Interface mutations in a minibinder against a halogenase

The binder covers a largely hydrophobic surface of the halogenase, where helices rich in aromatic residues and methionine lie beside an exposed strand. The 72-residue minibinder pairs its third strand with that strand and rests its helix against the target's helices. All structures and binding outcomes here are computed, and experiments might show otherwise.

Target sequence: MKHYSYNCKKMFSEDGWAITGDAGVFLDPFYSPGSDFIAMNNCFITELIVKQYAGEDIALQTAQYEKIFRTLFIAFGPVYEDQYAIMGNAKVMSIKVIWDFTLYWSGIALLFFRHKLTDLEFMQSAAIQLQQIYQINIQVQSFFRQWAEVDLSTDEMSDVFINYSHIGFVQQLNKNLHKELTDPELEQQLVQNIAFIKELANEIALEAVQLFPELKQHTPEIQDNRSNHLQDIFTQMGSRF

Starting binder sequence: RRRRRRRVRVVIRIRTNPDGDIVVVIYLYMRNGTRIAVVFTFSPDSDDGDEEVAFFASFFALFFLLLEEEER

A model of the two together, with the target as the first chain:
């Protein structure tokens, strides 16, 4: 199979079509026997699946790839489990989207593009950092659920538009995916990313508690330092409510 | 063309602007009729840019589909 066999640039630029969340019209053809692989628009995941079906002798490599996918689903399980209350709340869902993508770029995507998810020695050395990210996410997802239950006045505006492409931290996290880093530098980047997501979690919690003080008992660890990473978004959403 | 009942629904659109920027727009359609549009723009100057956008879109399409399956 060609390296970009679907020619992802060609697919995006020629058709202008979108992936739908509709019951898998674009997702069902990508389920393979014995695996929970991700959909067709992930060209490198498709390449891995094709190598497996082409009969290449990659038994050890196949086991490593299965561990990667299992790690991804375990790490992101809290993102989709028990989220019904959030799915009805556009205000909270808007913040959750940026949080979910921030976790993606801060950890899994960074390790994937630096080719470290199959590096067992590195993953063992980073296990504490990865566990910290996981525990922070559990607390923040629980906070989103509590916020969505108390914040019932979100229907006054029909649409919410948020352009994340010019938010400085989003751009920096994305740029970090492409940096050439030694293993010690990559571990330092993980430590910095953990500090950042703690700041982001604190900013989210403080903003919500200011509007709904009863949420204080559900907050992640709160720091007195207030950041403004999401200030423009909160101001826009606050003026709508 | 309408495919399913419009509850919580996710539509991911990926477009290349004339400048070569790759724009990903995620539309979330909430139960109360509110639409959330979140826009991400990816740089065209990276050789890994197309691979990054594809992994991004596919990775989150699965999670957003799973969110719909958790609906009661």
């Amino acid at each position: 199979m060609k390296h970009y066999s679907y020619n992802c640039k060609k697919m995006f630029s020629e058709d202008g079509w979108a992936i739908t969340g509709d019951a898998g019209v674009f997702l069902d053809p990508f389920y393979s026997p014995g695996s929970d692989f991700i959909a067709m628009n992930n060209c490198f995941i498709t390449e891995l699946i094709v190598k497996q079906y082409a009969g290449e002798d990659i038994a050890l490599q196949t086991a490593q790839y299965e561990k990667i996918f299992r790690t991804l689903f375990i790490a992101f399980g809290p993102v989709y489990e028990d989220q019904y209350a959030i799915m009805g709340n556009a205000k909270v869902m808007s913040i959750k989207v940026i949080w979910d993508f921030t976790l993606y770029w801060s950890g899994i995507a960074l390790l994937f593009f630096r080719h470290k998810l199959t590096d067992l020695e590195f993953m063992q050395s980073a296990a504490i950092q990865l566990q910290q990210i996981y525990q922070i996410n559990i607390q923040v997802q629980s906070f989103f659920r509590q916020w969505a239950e108390v914040d019932l006045s979100t229907d006054e505006m029909s649409d919410v538009f948020i352009n994340y492409s010019h938010i400085g931290f989003v751009q920096q996290l994305n740029k970090n995916l492409h940096k050439e880093l030694t293993d010690p530098e990559l571990e330092q980047q993980l430590v910095q990313n953990i500090a950042f997501i703690k700041e982001l979690a604190n900013e989210i919690a403080l903003e919500a508690v200011q509007l709904f003080p009863e949420l204080k008992q559900h907050t992640p660890e709160i720091q007195d330092n207030r950041s403004n990473h999401l200030q423009d978004i909160f101001t826009q959403m606050g003026s709508r409510f | 063309r309408r495919r399913r009942r419009r509850r919580v629904r996710v539509v991911i659109r990926i477009r290349t602007n004339p400048d070569g920027d790759i724009v990903v727009v995620i539309y979330l359609y909430m139960r109360n009729g509110t639409r959330i549009a979140v826009v991400f723009t990816f740089s065209p100057d990276s050789d890994d840019g197309d691979e990054e956008v594809a992994f991004f879109a596919s990775f989150f399409a699965l999670f957003f589909l799973l969110l719909e399956e958790e609906e009661r």

All mutations are in the binder. Each step is made on, and compared with, the current lead, initially the starting design.

Step 1 introduces R4K+E51F+F55S, and the binder is predicted to bind less readily. Helix residue F55 sits against target Y104, F112 and F113, whereas binder R4 and E51 only graze the surface. The variant has no reliable modelled placement. Lost packing at position 55 may contribute, but the three effects cannot be separated.

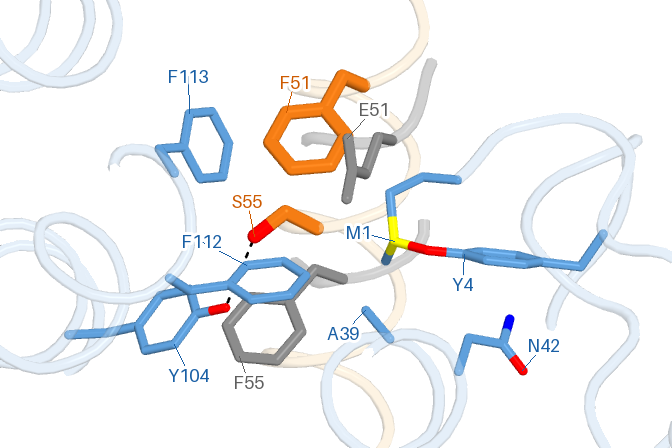
F55S and E51F with target Y104, F112 and F113; old side chains are gray, new ones orange and target residues blue. Only one of the repeated predictions is pictured each time, with dashes for its possible hydrogen bonds; the text counts only contacts that most of the models share.

In step 2, the V39Q variant shows improved predicted binding. On the third strand, glutamine keeps valine's packing against target F161 and its backbone hydrogen bonds to I162 and Y164, but gives up target N163 and S165. The binder shifts, bringing its R7 against target Y84. The local contacts do not readily explain the gain. This variant becomes the current lead.

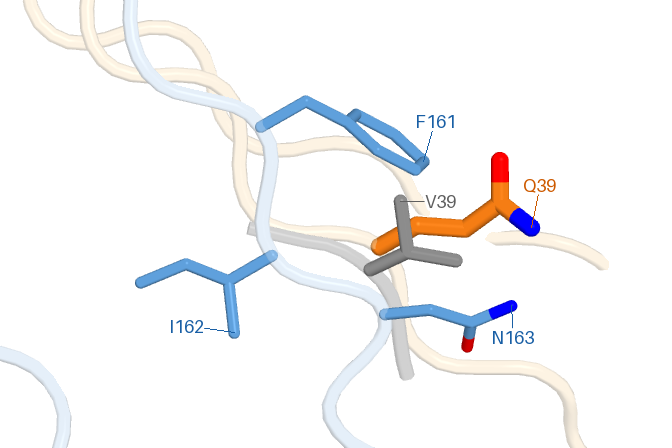
V39Q with target F161, I162 and N163.

Step 3, F55D+A61E+E70S, produces much weaker predicted binding. Of these helix residues, only F55 is well engaged in the lead, against target Y104, F112 and F113. A61 has no stable partner, and E70 just reaches target Y80. Adding acidic groups near a hydrophobic surface may be costly in this setting, but the variant cannot be placed with confidence.

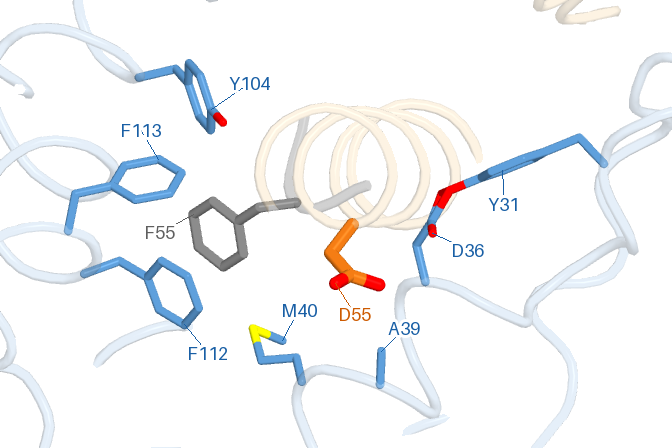
F55D, laid onto the earlier pose, with target Y104, F112 and F113.

In step 4, M30L leaves predicted binding about where it was. Leucine preserves this second-strand position's packing against target A90 and M93 but no longer reaches M87, and binder R7 leaves target Y84. A shorter hydrophobic side chain appears sufficient here. The lead keeps M30.

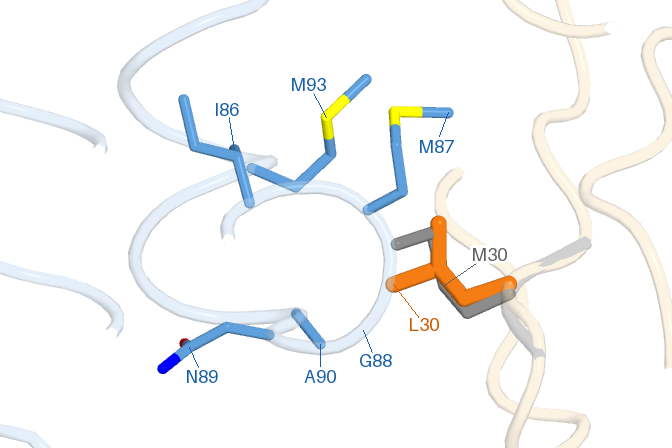
M30L with target M87, A90 and M93.

Step 5, T34L+R35Y+V38Y, is a large predicted regression from the current lead. All three sit on the third strand. Beforehand, T34 hydrogen-bonds to the backbone of target M157, R35 forms a salt bridge with target D159, and V38 lies against target I162 and Y164. No dependable pose emerges afterwards. Lost polar contacts and added bulk could each disturb the strand pairing.

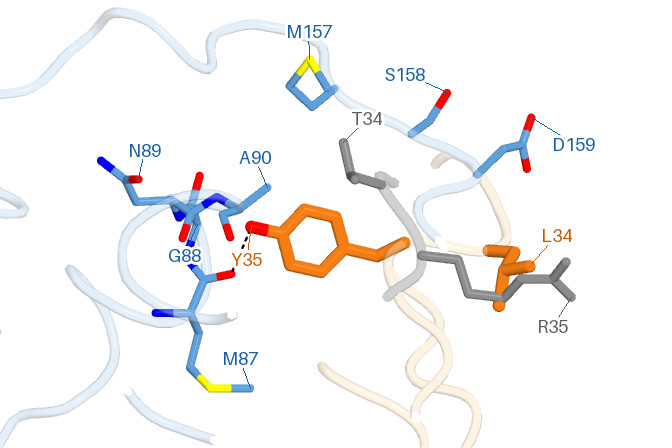
R35Y and T34L with target A90, M157 and D159.

With R35F+F40A+T41R in step 6, the binder is expected to bind far less readily. Phenylalanine cannot form R35's salt bridge to target D159, and alanine removes the ring that F40 sets among target F101, W105 and Y164. Binder T41 has a backbone hydrogen bond with target S165 in the lead. The lost aromatic packing is a plausible contributor, although the variant's position is too uncertain to tell.

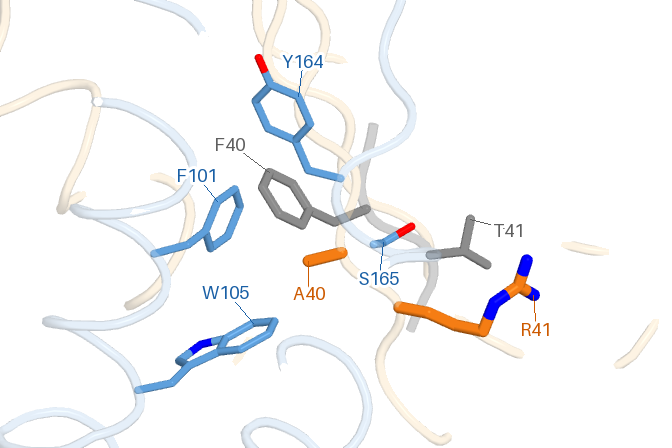
F40A and T41R with target F101, W105, Y164 and S165.

In step 7, the R31L+V38L+L65F+L66F variant shows greatly reduced predicted binding. In the lead, loop residue R31 hydrogen-bonds to the backbone of target Y84, V38 meets target I162 and Y164, and L66 meets target F73 and Y80. Binder L65 has no consistent contact. Leucine cannot supply arginine's side-chain hydrogen bond, and the larger residues may crowd the interface, but there is no reliable structure to confirm either idea.

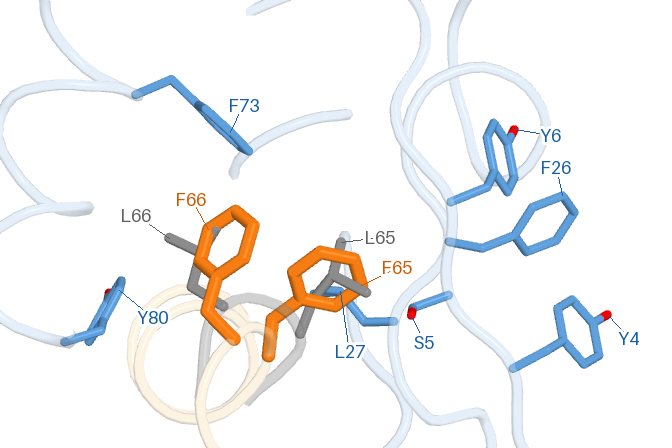
L65F and L66F with target F26, L27, F73 and Y80.

Step 8, V11A+M30V+F42L+E70S, produces much weaker computed binding. Binder V11 rests on target F26, and M30 on target M87, A90 and M93, while binder F42 and E70 make only marginal contact. Every replacement is smaller, so packing may be lost at the interface or within the binder. The new contacts cannot be assigned.

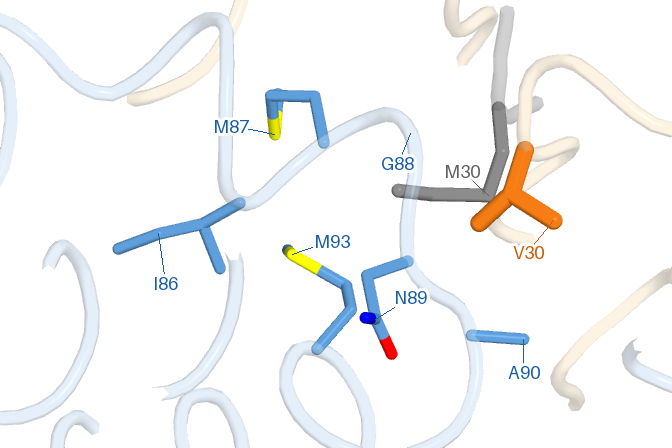
M30V with target M87, A90 and M93.

In step 9, R35K+E52F+F55W+S58V pushes predicted binding downward. K35 keeps the backbone pairing but loses the salt bridge to target D159. F52 trades glutamate's hydrogen bond with target N174 for packing against Y104, W105 and A109. As the binder shifts, W55 leaves target Y104 and F113 for Y65 and F69, and V58 loses serine's hydrogen bond to target D36. The new hydrophobic contacts apparently do not repay these losses.

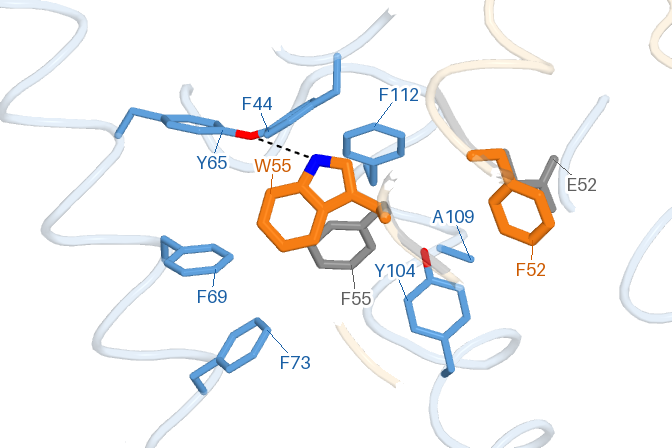
F55W and E52F with target Y65, F69, Y104, A109 and F112, with the old binder laid onto the new pose.

Step 10, I14L+F55V+L67Y, is a predicted regression from the current lead. V55 retains phenylalanine's partners, target Y104, F112 and F113, and binder position 14 remains marginal. Y67, however, loses the packing that leucine makes against target Y80, Q83 and M87. This suggests that leucine fits that patch better, although the pose also shifts and L67Y is not tested alone.

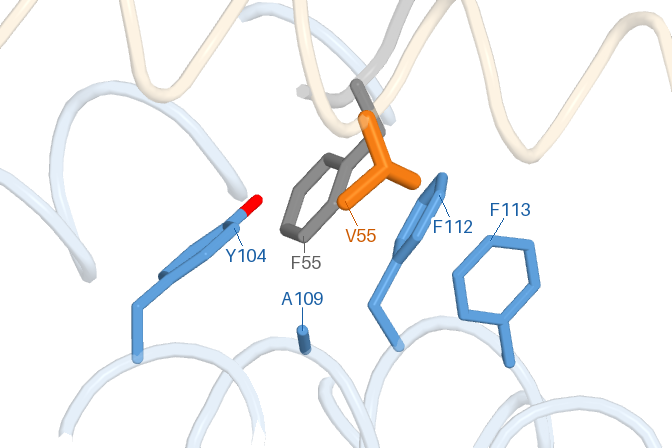
F55V with target Y104, F112 and F113, with the old binder laid onto the new pose.

With I14S+A54G+A57L+E70L in step 11, the binder is predicted to bind less readily. The first three positions have little or no target contact before or after. L70 gains packing against target Q83 and M87, but binder L66 loses target F73 and binder L67 loses target Y80. The new contact may come at its neighbours' expense, and glycine may also loosen the helix.

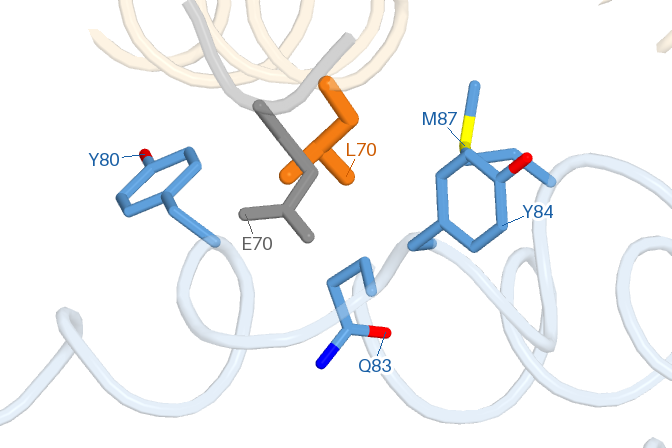
E70L with target Y80, Q83 and M87, with the old binder laid onto the new pose.

In step 12, the V8L+V10L+R31K+E52N variant shows reduced predicted binding. N52 preserves glutamate's contacts with target F113 and N174, and L10 gains target W17. In the binder's loops, L8 leaves target M87, and K31 loses arginine's hold on target Y84 and M87. These loop losses offer a likely explanation.

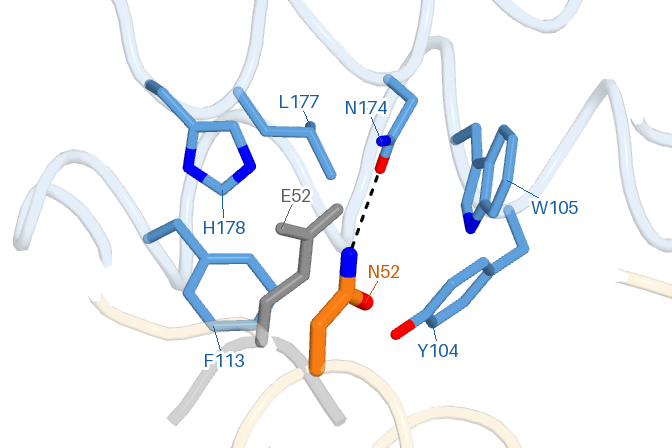
E52N with target F113, N174 and H178.

Step 13, A37T+A57I+S58F+F63L, produces tighter predicted binding. T37 keeps the backbone bonds to target V160 and I162 and adds packing against F161; its branched side chain also suits a strand. On the helix, I57 reaches target F37, F58 exchanges serine's hydrogen bond to target D36 for packing against F69, and L63 meets target V79 and Y80 in place of F76. Together, the wider hydrophobic coverage seems to outweigh the loss of binder R35's salt bridge. All four mutations enter the current lead.

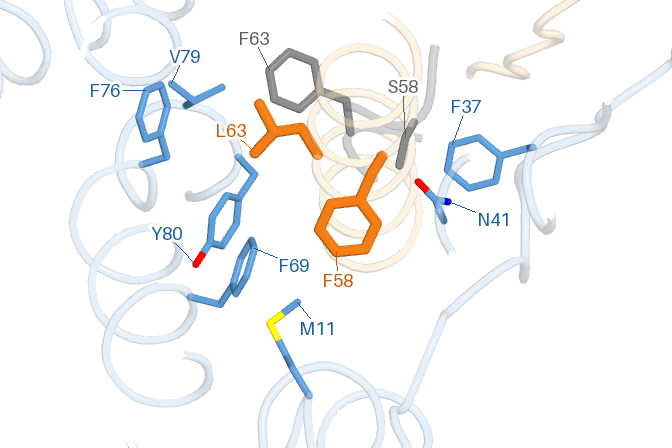
S58F and F63L with target F37, F69, F76, V79 and Y80.

In step 14, D50M+V53A+F55D pushes predicted binding upward. M50 only brushes target L48 and Q52, and position 53 has no stable contact either way. D55 gives up phenylalanine's packing against target I108 and F112, stays against Y104 and F113, and gains hydrogen bonds to target Y104 and W105. Tyrosine and tryptophan both carry donors suited to a carboxylate. The shifted pose also brings binder D48 and E52 against target H178. F55D was part of the unfavorable step 3, so its effect may depend on the surrounding mutations. All three changes are carried forward.

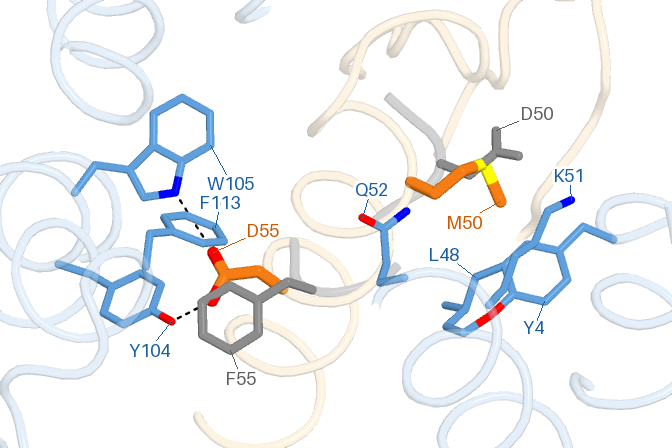
F55D and D50M with target L48, Q52, Y104, W105 and F113.

Step 15, G49A, gives essentially no predicted change from the current lead. Neither residue engages the target from this position at the start of the helix. A shift brings binder I12 to target I19 and T20 and takes binder I57 away from target F44, changes that may offset each other. The lead keeps G49.

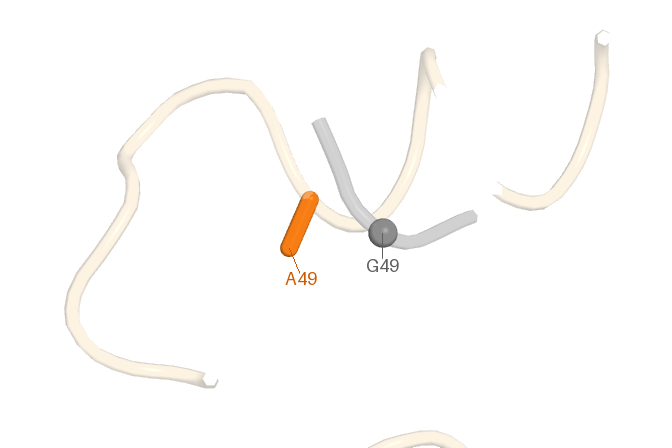
G49A, with no target residue near enough to be drawn.

With N32H+I36K+L63Y in step 16, the binder is expected to bind far less readily. I36 nestles against target A90, M93 and S94, whereas K36 hydrogen-bonds to the backbone of target D155 in a different overall pose. Y63 turns leucine's faint contacts with target V79 and D100 into packing and a hydrogen bond to D100, while binder position 32 stays unengaged. Putting a charge at the hydrophobic site of I36 is the most plausible cause, though it is not isolated.

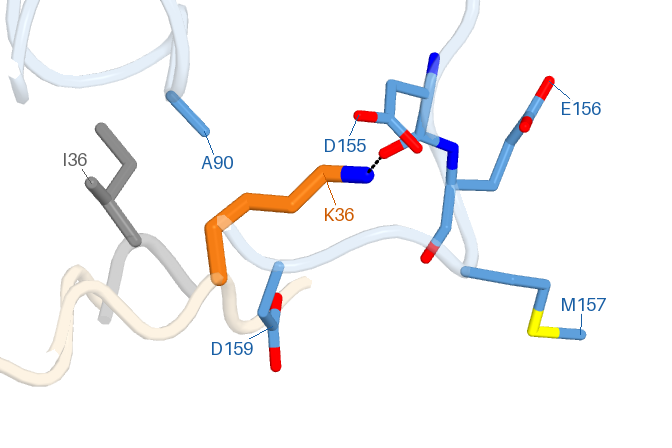
I36K with target A90 and D155, with the old binder laid onto the new pose.

In step 17, the D48Y+A61E+L65D+E70S variant shows roughly unchanged predicted binding. Y48 stays against target H178 without aspartate's hydrogen bond. E61 leaves target W17, and D65 leaves target F30 to sit near the like-charged target D36. Meanwhile, S70 gains a hydrogen bond to the backbone of target Y80, and binder L62 gains target D36 and F37 as binder F58 loses target I68 and F69. Gains and losses appear to balance, and the mutations are not kept.

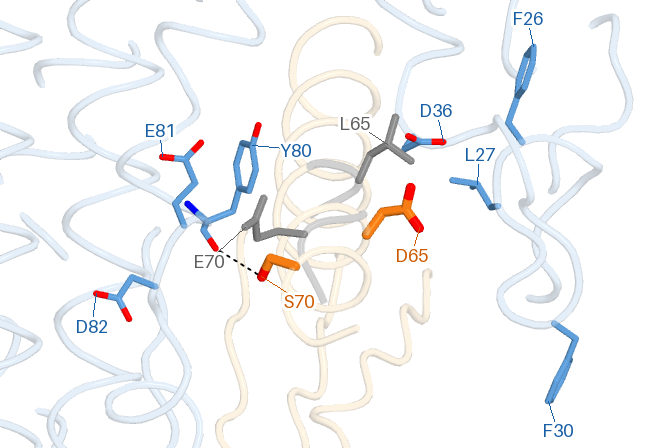
E70S and L65D with target F30, D36, Y80 and E81.

The best design overall is the lead from step 14, which carries A37T+V39Q+D50M+V53A+F55D+A57I+S58F+F63L. It is predicted to bind far better than the starting design, and its interface is modelled with confidence.

Final binder sequence: RRRRRRRVRVVIRIRTNPDGDIVVVIYLYMRNGTRITVQFTFSPDSDDGMEEAADFIFFFALLFLLLEEEER

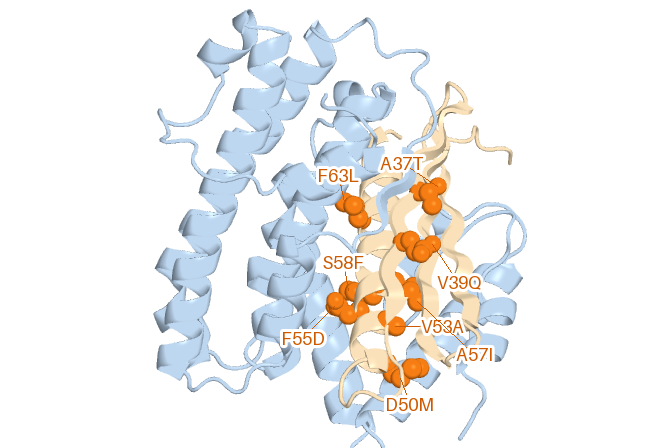
The whole final complex, with the target in pale blue, the binder in pale orange and side chains that differ from the start as orange spheres.

The predictions favor a binder whose third strand, from R35 to T41, pairs through its backbone with target D159 to S165. Along it, binder T37 and Q39 lie against target F161, and an aromatic F40 meets target W105 and Y164. Hydrophobic side chains at binder positions 30 (methionine or leucine) and 36 cover target A90 and M93. On the helix, the favored pattern is nonpolar in the middle: I57 against target F44, F58 against target I68, F69 and L72, F59 and F60 around target F101, and L66 and L67 around target Y80. Near the start of the helix it is polar, with E52 hydrogen-bonding to target N174 and H178, and D55, in the final context, to target Y104 and W105.

The predictions disfavor combinations that put a charge at binder position 36, remove the ring at 40, enlarge 38 or 67, or replace R31 or R35. Each of these was tested only alongside other mutations, so the individual penalties remain inferences.